The starting design is a 121-residue nanobody (VHH) that the modelling cannot place with confidence on its target, a DUF3253 domain-containing protein from Cyclobacteriaceae.

Target sequence: MDILKVAILEMSRIRADKSFCPSEVVRAMYPESWRHFLTDVREKAWEMYLEGEINLSQKGKSLDKHQKPRGPLRISKPISEGGC

Starting design: QVQLVESGGALVQPGGSLRLSCAASGFTILFSTMRWYRQAPGKEREWVAGINVITSSISYEDSVKGRFTISRDDARNTVYLQMNSLKPEDTAVYYCAKNDIFSRDGDDQYWGQGTQVTVSS

Here is the predicted structure of the unmutated complex.
Amino acid sequence: MDILKVAILEMSRIRADKSFCPSEVVRAMYPESWRHFLTDVREKAWEMYLEGEINLSQKGKSLDKHQKPRGPLRISKPISEGGC
Amino acid sequence: QVQLVESGGALVQPGGSLRLSCAASGFTILFSTMRWYRQAPGKEREWVAGINVITSSISYEDSVKGRFTISRDDARNTVYLQMNSLKPEDTAVYYCAKNDIFSRDGDDQYWGQGTQVTVSS
Repeated sequence: MDILKVAILEMSRIRADKSFCPSEVVRAMYPESWRHFLTDVREKAWEMYLEGEINLSQKGKSLDKHQKPRGPLRISKPISEGGC
Repeated sequence: QVQLVESGGALVQPGGSLRLSCAASGFTILFSTMRWYRQAPGKEREWVAGINVITSSISYEDSVKGRFTISRDDARNTVYLQMNSLKPEDTAVYYCAKNDIFSRDGDDQYWGQGTQVTVSS
């Protein structure tokens, strides 16, 4: 079981249409040691974004899939292209 | 919807054993703190044991240490309480409870309806 992937999906389900940052996931799971998992949860979020399982954005904009982002990120549910 | 269903309560003789189950639905126990409580006739409900499923941190009330074991089965989304060396003073209705770790409202607590354990000759 990929615990970080399941955690990201569960937080997405509970937070509904509200975005959250990757650190919120590991802060909830590991309140005393979450800093040790920041790279891991960011890498997992990036992998899930590339697979279309979540949306990942910075400053309200979706990311270039050819370049891993630096700096703060927001996780949200996948966006339907065209937004009908 | 969130549901907790306890089962496994029975009448047993002193020194006997029982395993209680708490089957969860509507959420995953993976991101919950799960706890067992009990309430004897005429007494306040008291905490018995708890497990934080993410960290595997387990704790017990002093009077049950060494006799009771809390465990989990993630595939069945179920928490167990193995009760050994049962005593008449363990007679109570046993309740399962959970707290969600991802809710921004904090410690929302959900309860099952309980299962009766009776330890008697």

All structures are computer models, and all outcomes are predicted from them rather than measured. Residues are numbered sequentially along each chain, not by an antibody scheme, and every change is to the binder.

## Candidate 1: S32N

S32N scores above the starting design and becomes the current lead. The binder now adopts a defined pose, yet N32, in CDR1, makes no consistent contact with the target, so direct contacts do not explain the gain.

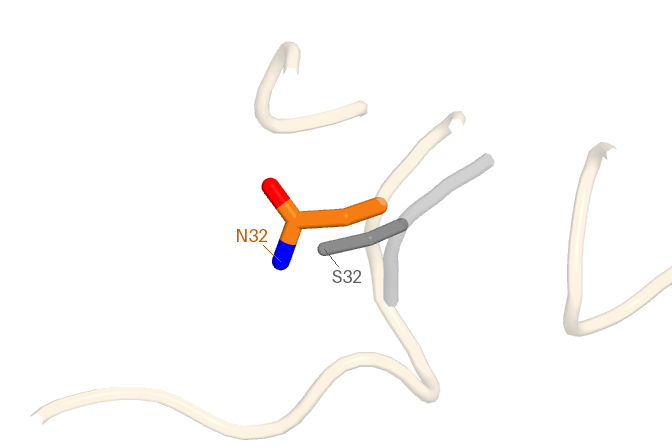
S32N, with no target residue near enough to draw; close-ups show the old side chain in gray, the new one in orange and target residues in blue. The close-ups each come from a single predicted structure, whose polar contacts are dashed; the description keeps to bonds found in a majority of the models.

## Candidate 2: D100T

D100T brings a large predicted loss. In the current lead, D100 of CDR3 rests against target I14, close to the like charge of target E10. Threonine removes that charge, but the binder no longer docks reliably, suggesting that its branched shape or different hydrogen bonding suits the site poorly.

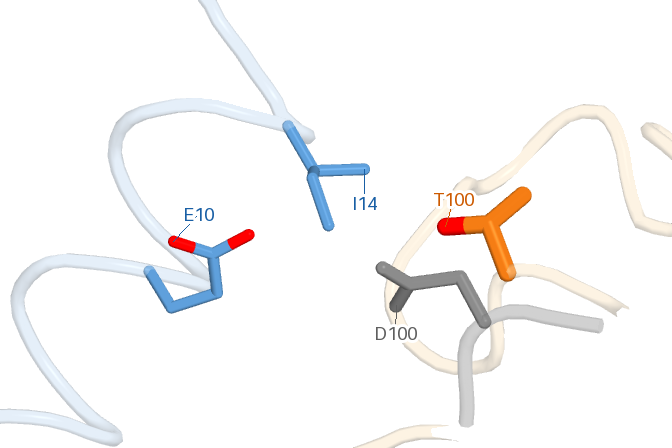
D100T laid onto the earlier design's pose, beside target E10 and I14.

## Candidate 3: I101T

I101T is strongly disfavored by the calculation. I101 of CDR3 lies against target A28 and M29, and with threonine the pose becomes uncertain. The smaller, more polar side chain probably covers this nonpolar patch less well.

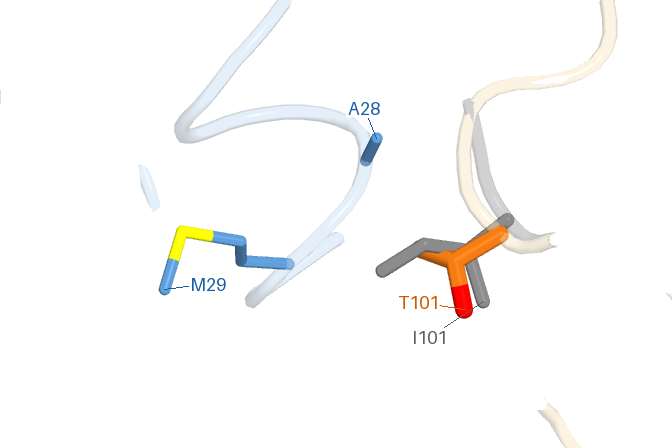
I101T with target A28 and M29.

## Candidate 4: I54N+D100L

With I54N+D100L, predicted affinity falls sharply. I54 of CDR2 had nestled against target I3, M29 and Y30, while binder D100 lay by target E10 and I14; the candidate finds no settled pose. A polar amide on a hydrophobic patch and a leucine beside an acid could both be costly, but their effects cannot be separated.

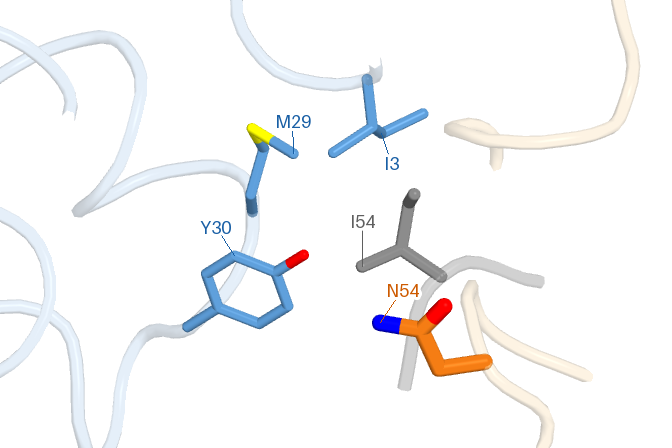
I54N laid onto the earlier design's pose, with target I3, M29 and Y30.

## Candidate 5: I54Y+D100E

I54Y+D100E scores below the current lead, and its placement is uncertain. Tyrosine may be too bulky for the space by target I3, M29 and Y30, and glutamate retains the negative charge that sat near target E10. Either change, or both, could be responsible.

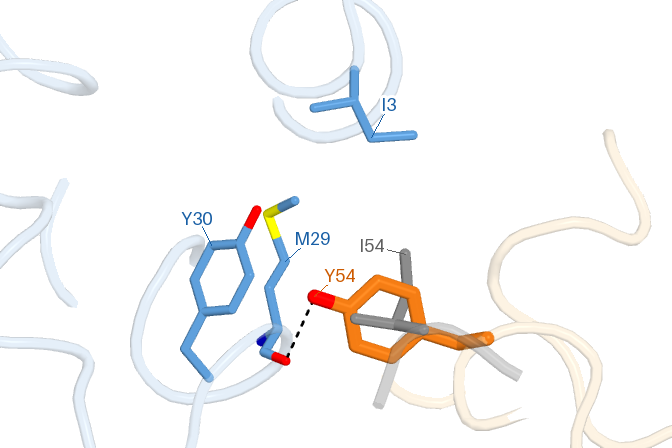
I54Y with target I3, M29 and Y30.

## Candidate 6: T55Y

T55Y is expected to hurt binding. T55 of CDR2 only grazes target M29 and P31, whereas tyrosine leans firmly on P31. That closer contact does not account for the loss.

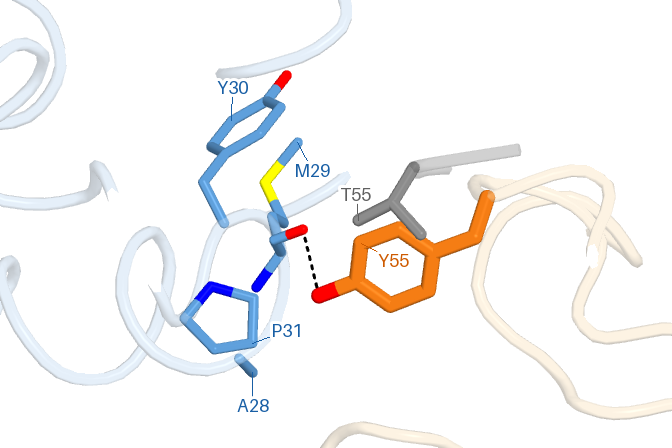
T55Y near target A28, M29, Y30 and P31.

## Candidate 7: R104E

R104E scores far below the current lead. R104 of CDR3 forms a salt bridge with target E24 and lies along target R15 despite their shared charge. With glutamate, no reliable pose emerges, which suggests that this version of the binder depends on the arginine's contacts.

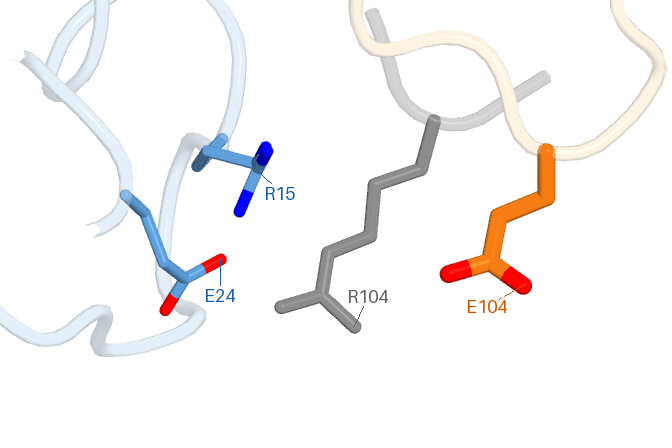
R104E laid onto the earlier design's pose, with target R15 and E24.

## Candidate 8: I54V

Predicted affinity falls with I54V. Isoleucine reaches target I3, M29 and Y30, while valine, a carbon shorter, keeps only M29. Reduced hydrophobic coverage is the likely cost.

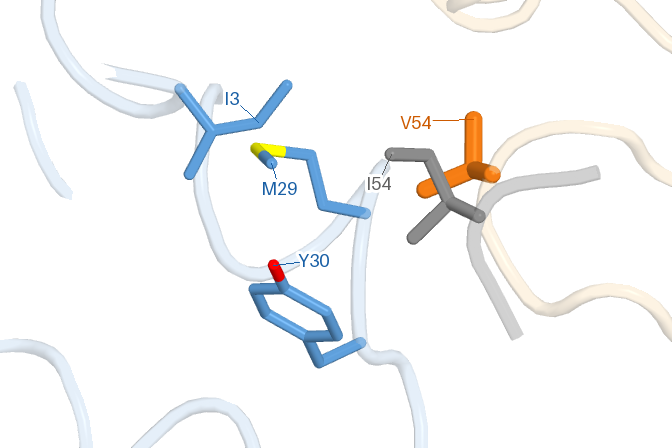
I54V with target I3, M29 and Y30.

## Candidate 9: D100N

D100N is favored by the calculation and joins S32N in the current lead. Asparagine preserves the contact with target I14 and forms a hydrogen bond to target E10, where aspartate had presented a like charge. Since threonine also removes the charge yet fares much worse, the benefit probably comes from offering a hydrogen-bond donor in nearly the same shape as aspartate.

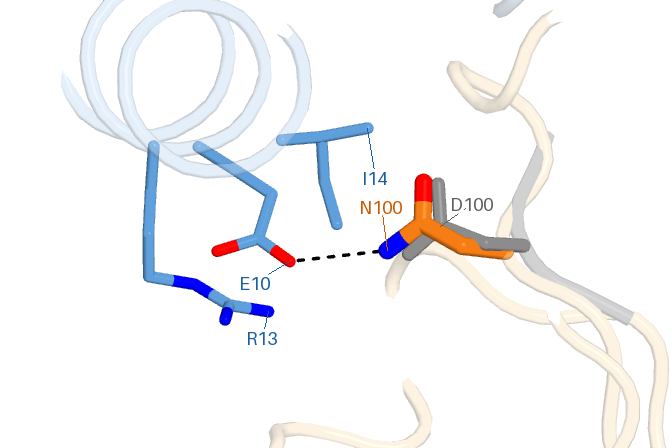
D100N with target E10, R13 and I14.

## Candidate 10: N52Q+T55S

N52Q+T55S yields a predicted gain, and both changes are carried forward. In CDR2, N52 has no lasting target contact, but the longer Q52 hydrogen-bonds to the backbone of target A28 and M29. Binder position 55 stays peripheral, brushing target M29 as threonine and both M29 and Y30 as serine. The new hydrogen bonding is a plausible explanation, although neither change is tested alone.

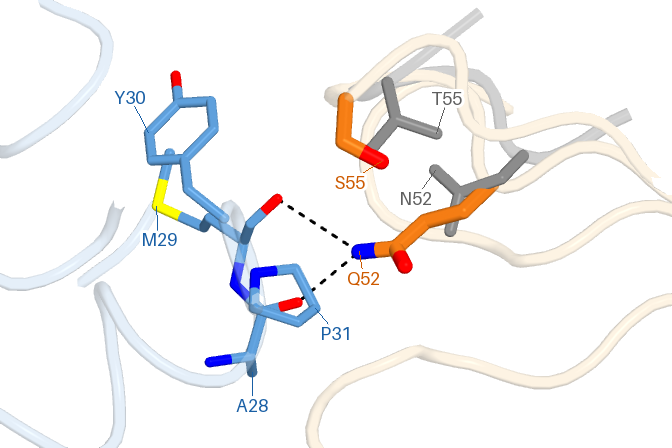
N52Q+T55S with target A28, M29, Y30 and P31.

## Candidate 11: L30F

The calculation disfavors L30F. L30 of CDR1 sits on target I3, and phenylalanine extends that contact to target M1. Elsewhere, however, binder F31 loses target I3 and binder I54 loses target Y30, so the larger ring appears to disturb its neighbors' fit.

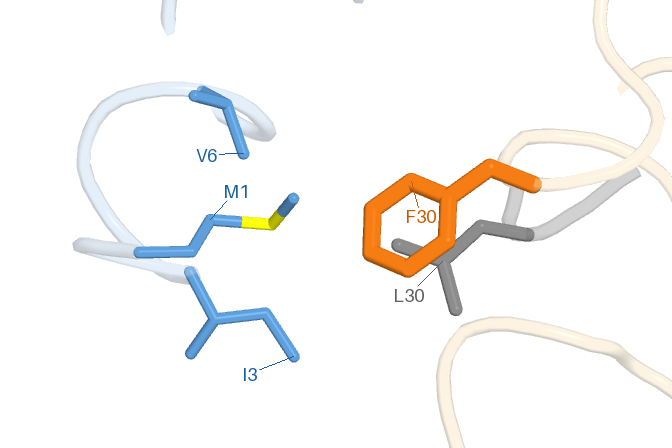
L30F with target M1, I3 and V6.

## Candidate 12: T33I

T33I leaves predicted affinity about the same and is not kept. Neither side chain at this CDR1 position engages the target consistently, which may explain the tolerance.

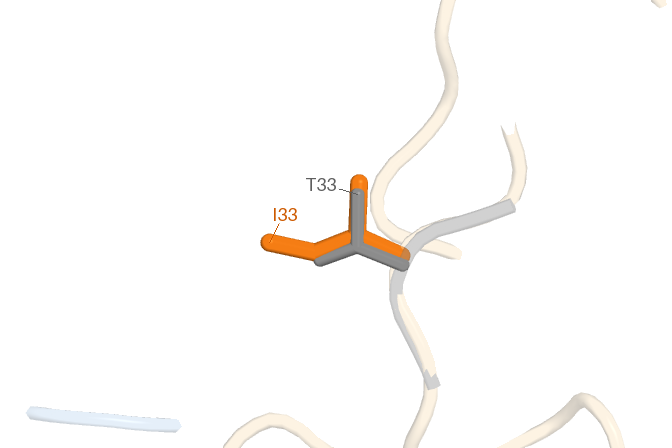
T33I, with no target residue close enough to be shown.

## Candidate 13: R104E

R104E, now made on a binder that also carries D100N and N52Q+T55S, scores about level with the current lead and is not adopted. Glutamate gives up the salt bridge to target E24, stays against target R15, and forms salt bridges with target R15 and K18. The site thus offers partners for either charge. The contrast with candidate 7 suggests that the intervening changes hold the pose well enough to permit this exchange.

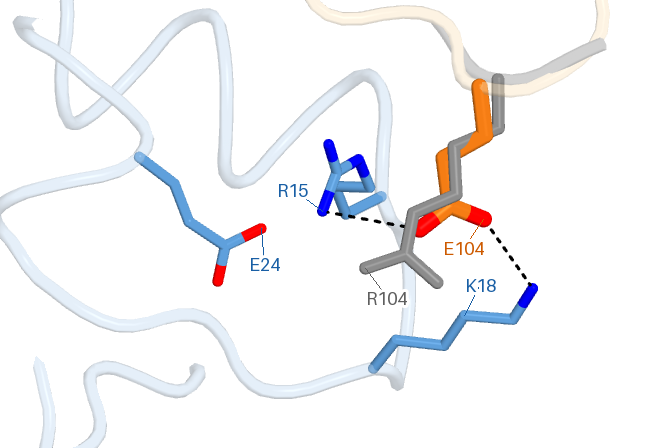
R104E with target R15, K18 and E24.

## Candidate 14: I54V

I54V, repeated on the current lead, is expected neither to help nor to hurt, and isoleucine stays. Valine loses target Y30 but now holds target I3 as well as M29. Retaining I3 may be why the loss seen in candidate 8 does not recur.

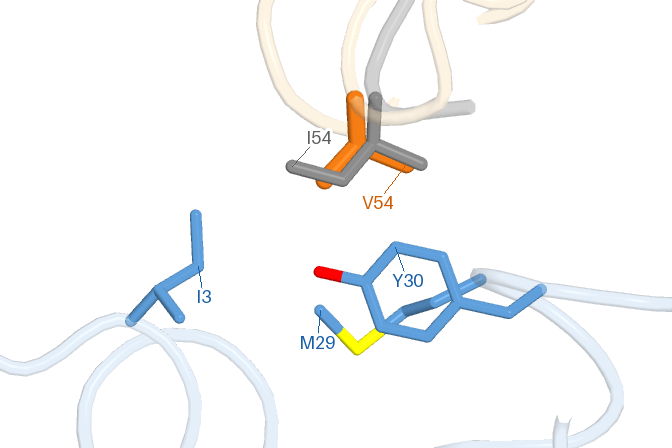
I54V beside target I3, M29 and Y30.

## Candidate 15: F31Q

F31Q causes a steep fall in predicted affinity. F31 of CDR1 spreads across target I3, V6, A7 and E10 on one face of a helix. A flexible, polar glutamine probably cannot replace that broad aromatic surface, and the binder's position becomes ill-defined.

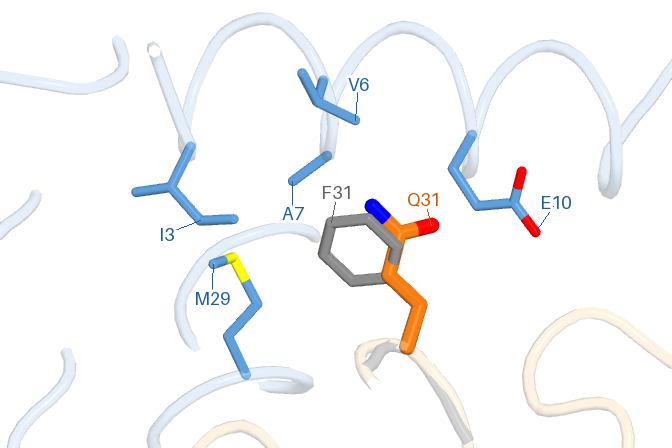
F31Q laid onto the earlier design's pose, with target I3, V6, A7, E10 and M29.

## Candidate 16: I54V+R104E

I54V+R104E produces no clear predicted gain or loss, so the current lead stands. Each change behaves as it does alone on this lead: valine keeps target I3 and M29 but not Y30, and glutamate trades the salt bridge with target E24 for ones with R15 and K18.

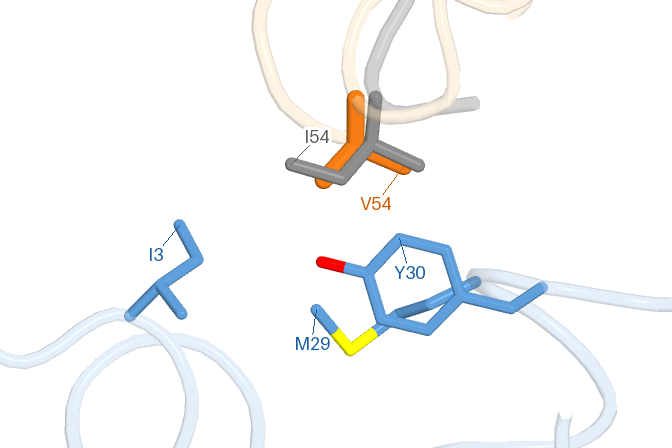
The I54V change of the pair, with target I3, M29 and Y30.

## Candidate 17: F102D

F102D is expected to hurt binding severely. F102 of CDR3 lies among target A7, E10, M11 and I14 on one side and V25, A28 and M29 on the other, with a backbone hydrogen bond to target R15. The aspartate variant has no dependable pose, probably because a small, charged group cannot fill this largely hydrophobic groove and would sit near target E10.

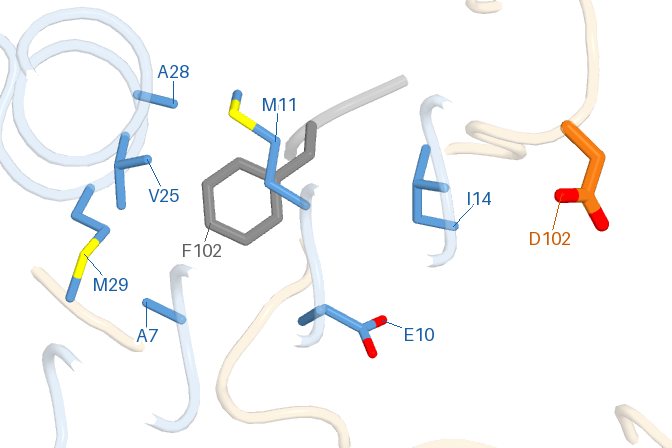
F102D laid onto the earlier design's pose, with target A7, E10, M11, I14, V25, A28 and M29.

## Candidate 18: L30N

L30N results in a large predicted loss. Leucine's contact with target I3 looks modest, yet with asparagine the binder cannot be placed reliably. Together with L30F, this suggests that the position needs a nonpolar side chain of moderate size.

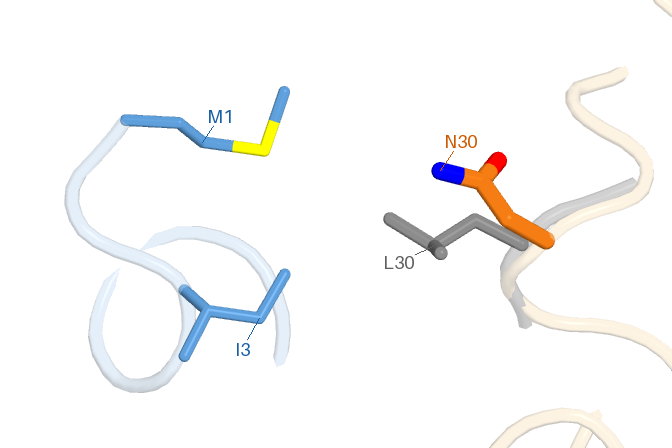
L30N laid onto the earlier design's pose, with target M1 and I3.

## The final design

The best design overall is candidate 10, carrying S32N+N52Q+T55S+D100N. It scores far above the start, and its interface is modelled with confidence.

Final sequence: QVQLVESGGALVQPGGSLRLSCAASGFTILFNTMRWYRQAPGKEREWVAGIQVISSSISYEDSVKGRFTISRDDARNTVYLQMNSLKPEDTAVYYCAKNNIFSRDGDDQYWGQGTQVTVSS

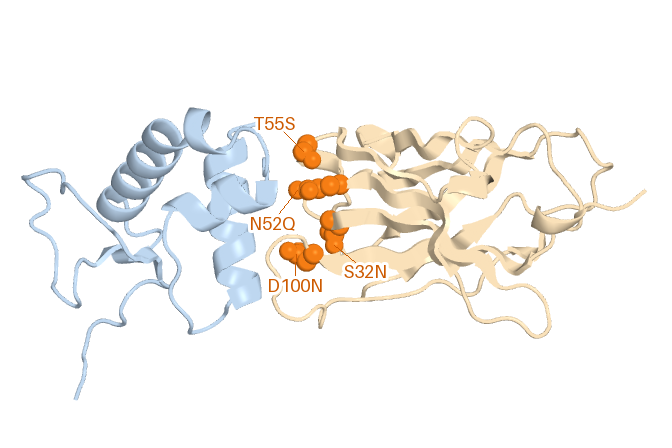
The whole final complex, with the target in pale blue, the binder in pale orange and the side chains that differ from the start as orange spheres.

## What the target wants from a binder

The predictions favor hydrophobic coverage of the target's helical surface, with aromatic rings at binder F31 and F102 and aliphatic side chains at L30, I54 and I101. Around this core they favor neutral amides: binder N100 facing target E10 and, though tested only alongside T55S, binder Q52 reaching the backbone of target A28 and M29. Binder N32 is also favored, without a steady contact to explain it. Binder position 104 forms salt bridges as either arginine or glutamate, but glutamate there, like valine at 54, is tolerated only in the later, improved interface.

The calculations argue most strongly against polar or charged replacements at binder positions 30, 31, 101 and 102, and against threonine at 100. They also disfavor an acid facing target E10 and bulky rings at binder positions 30 and 55, where added contact comes with lower predicted affinity.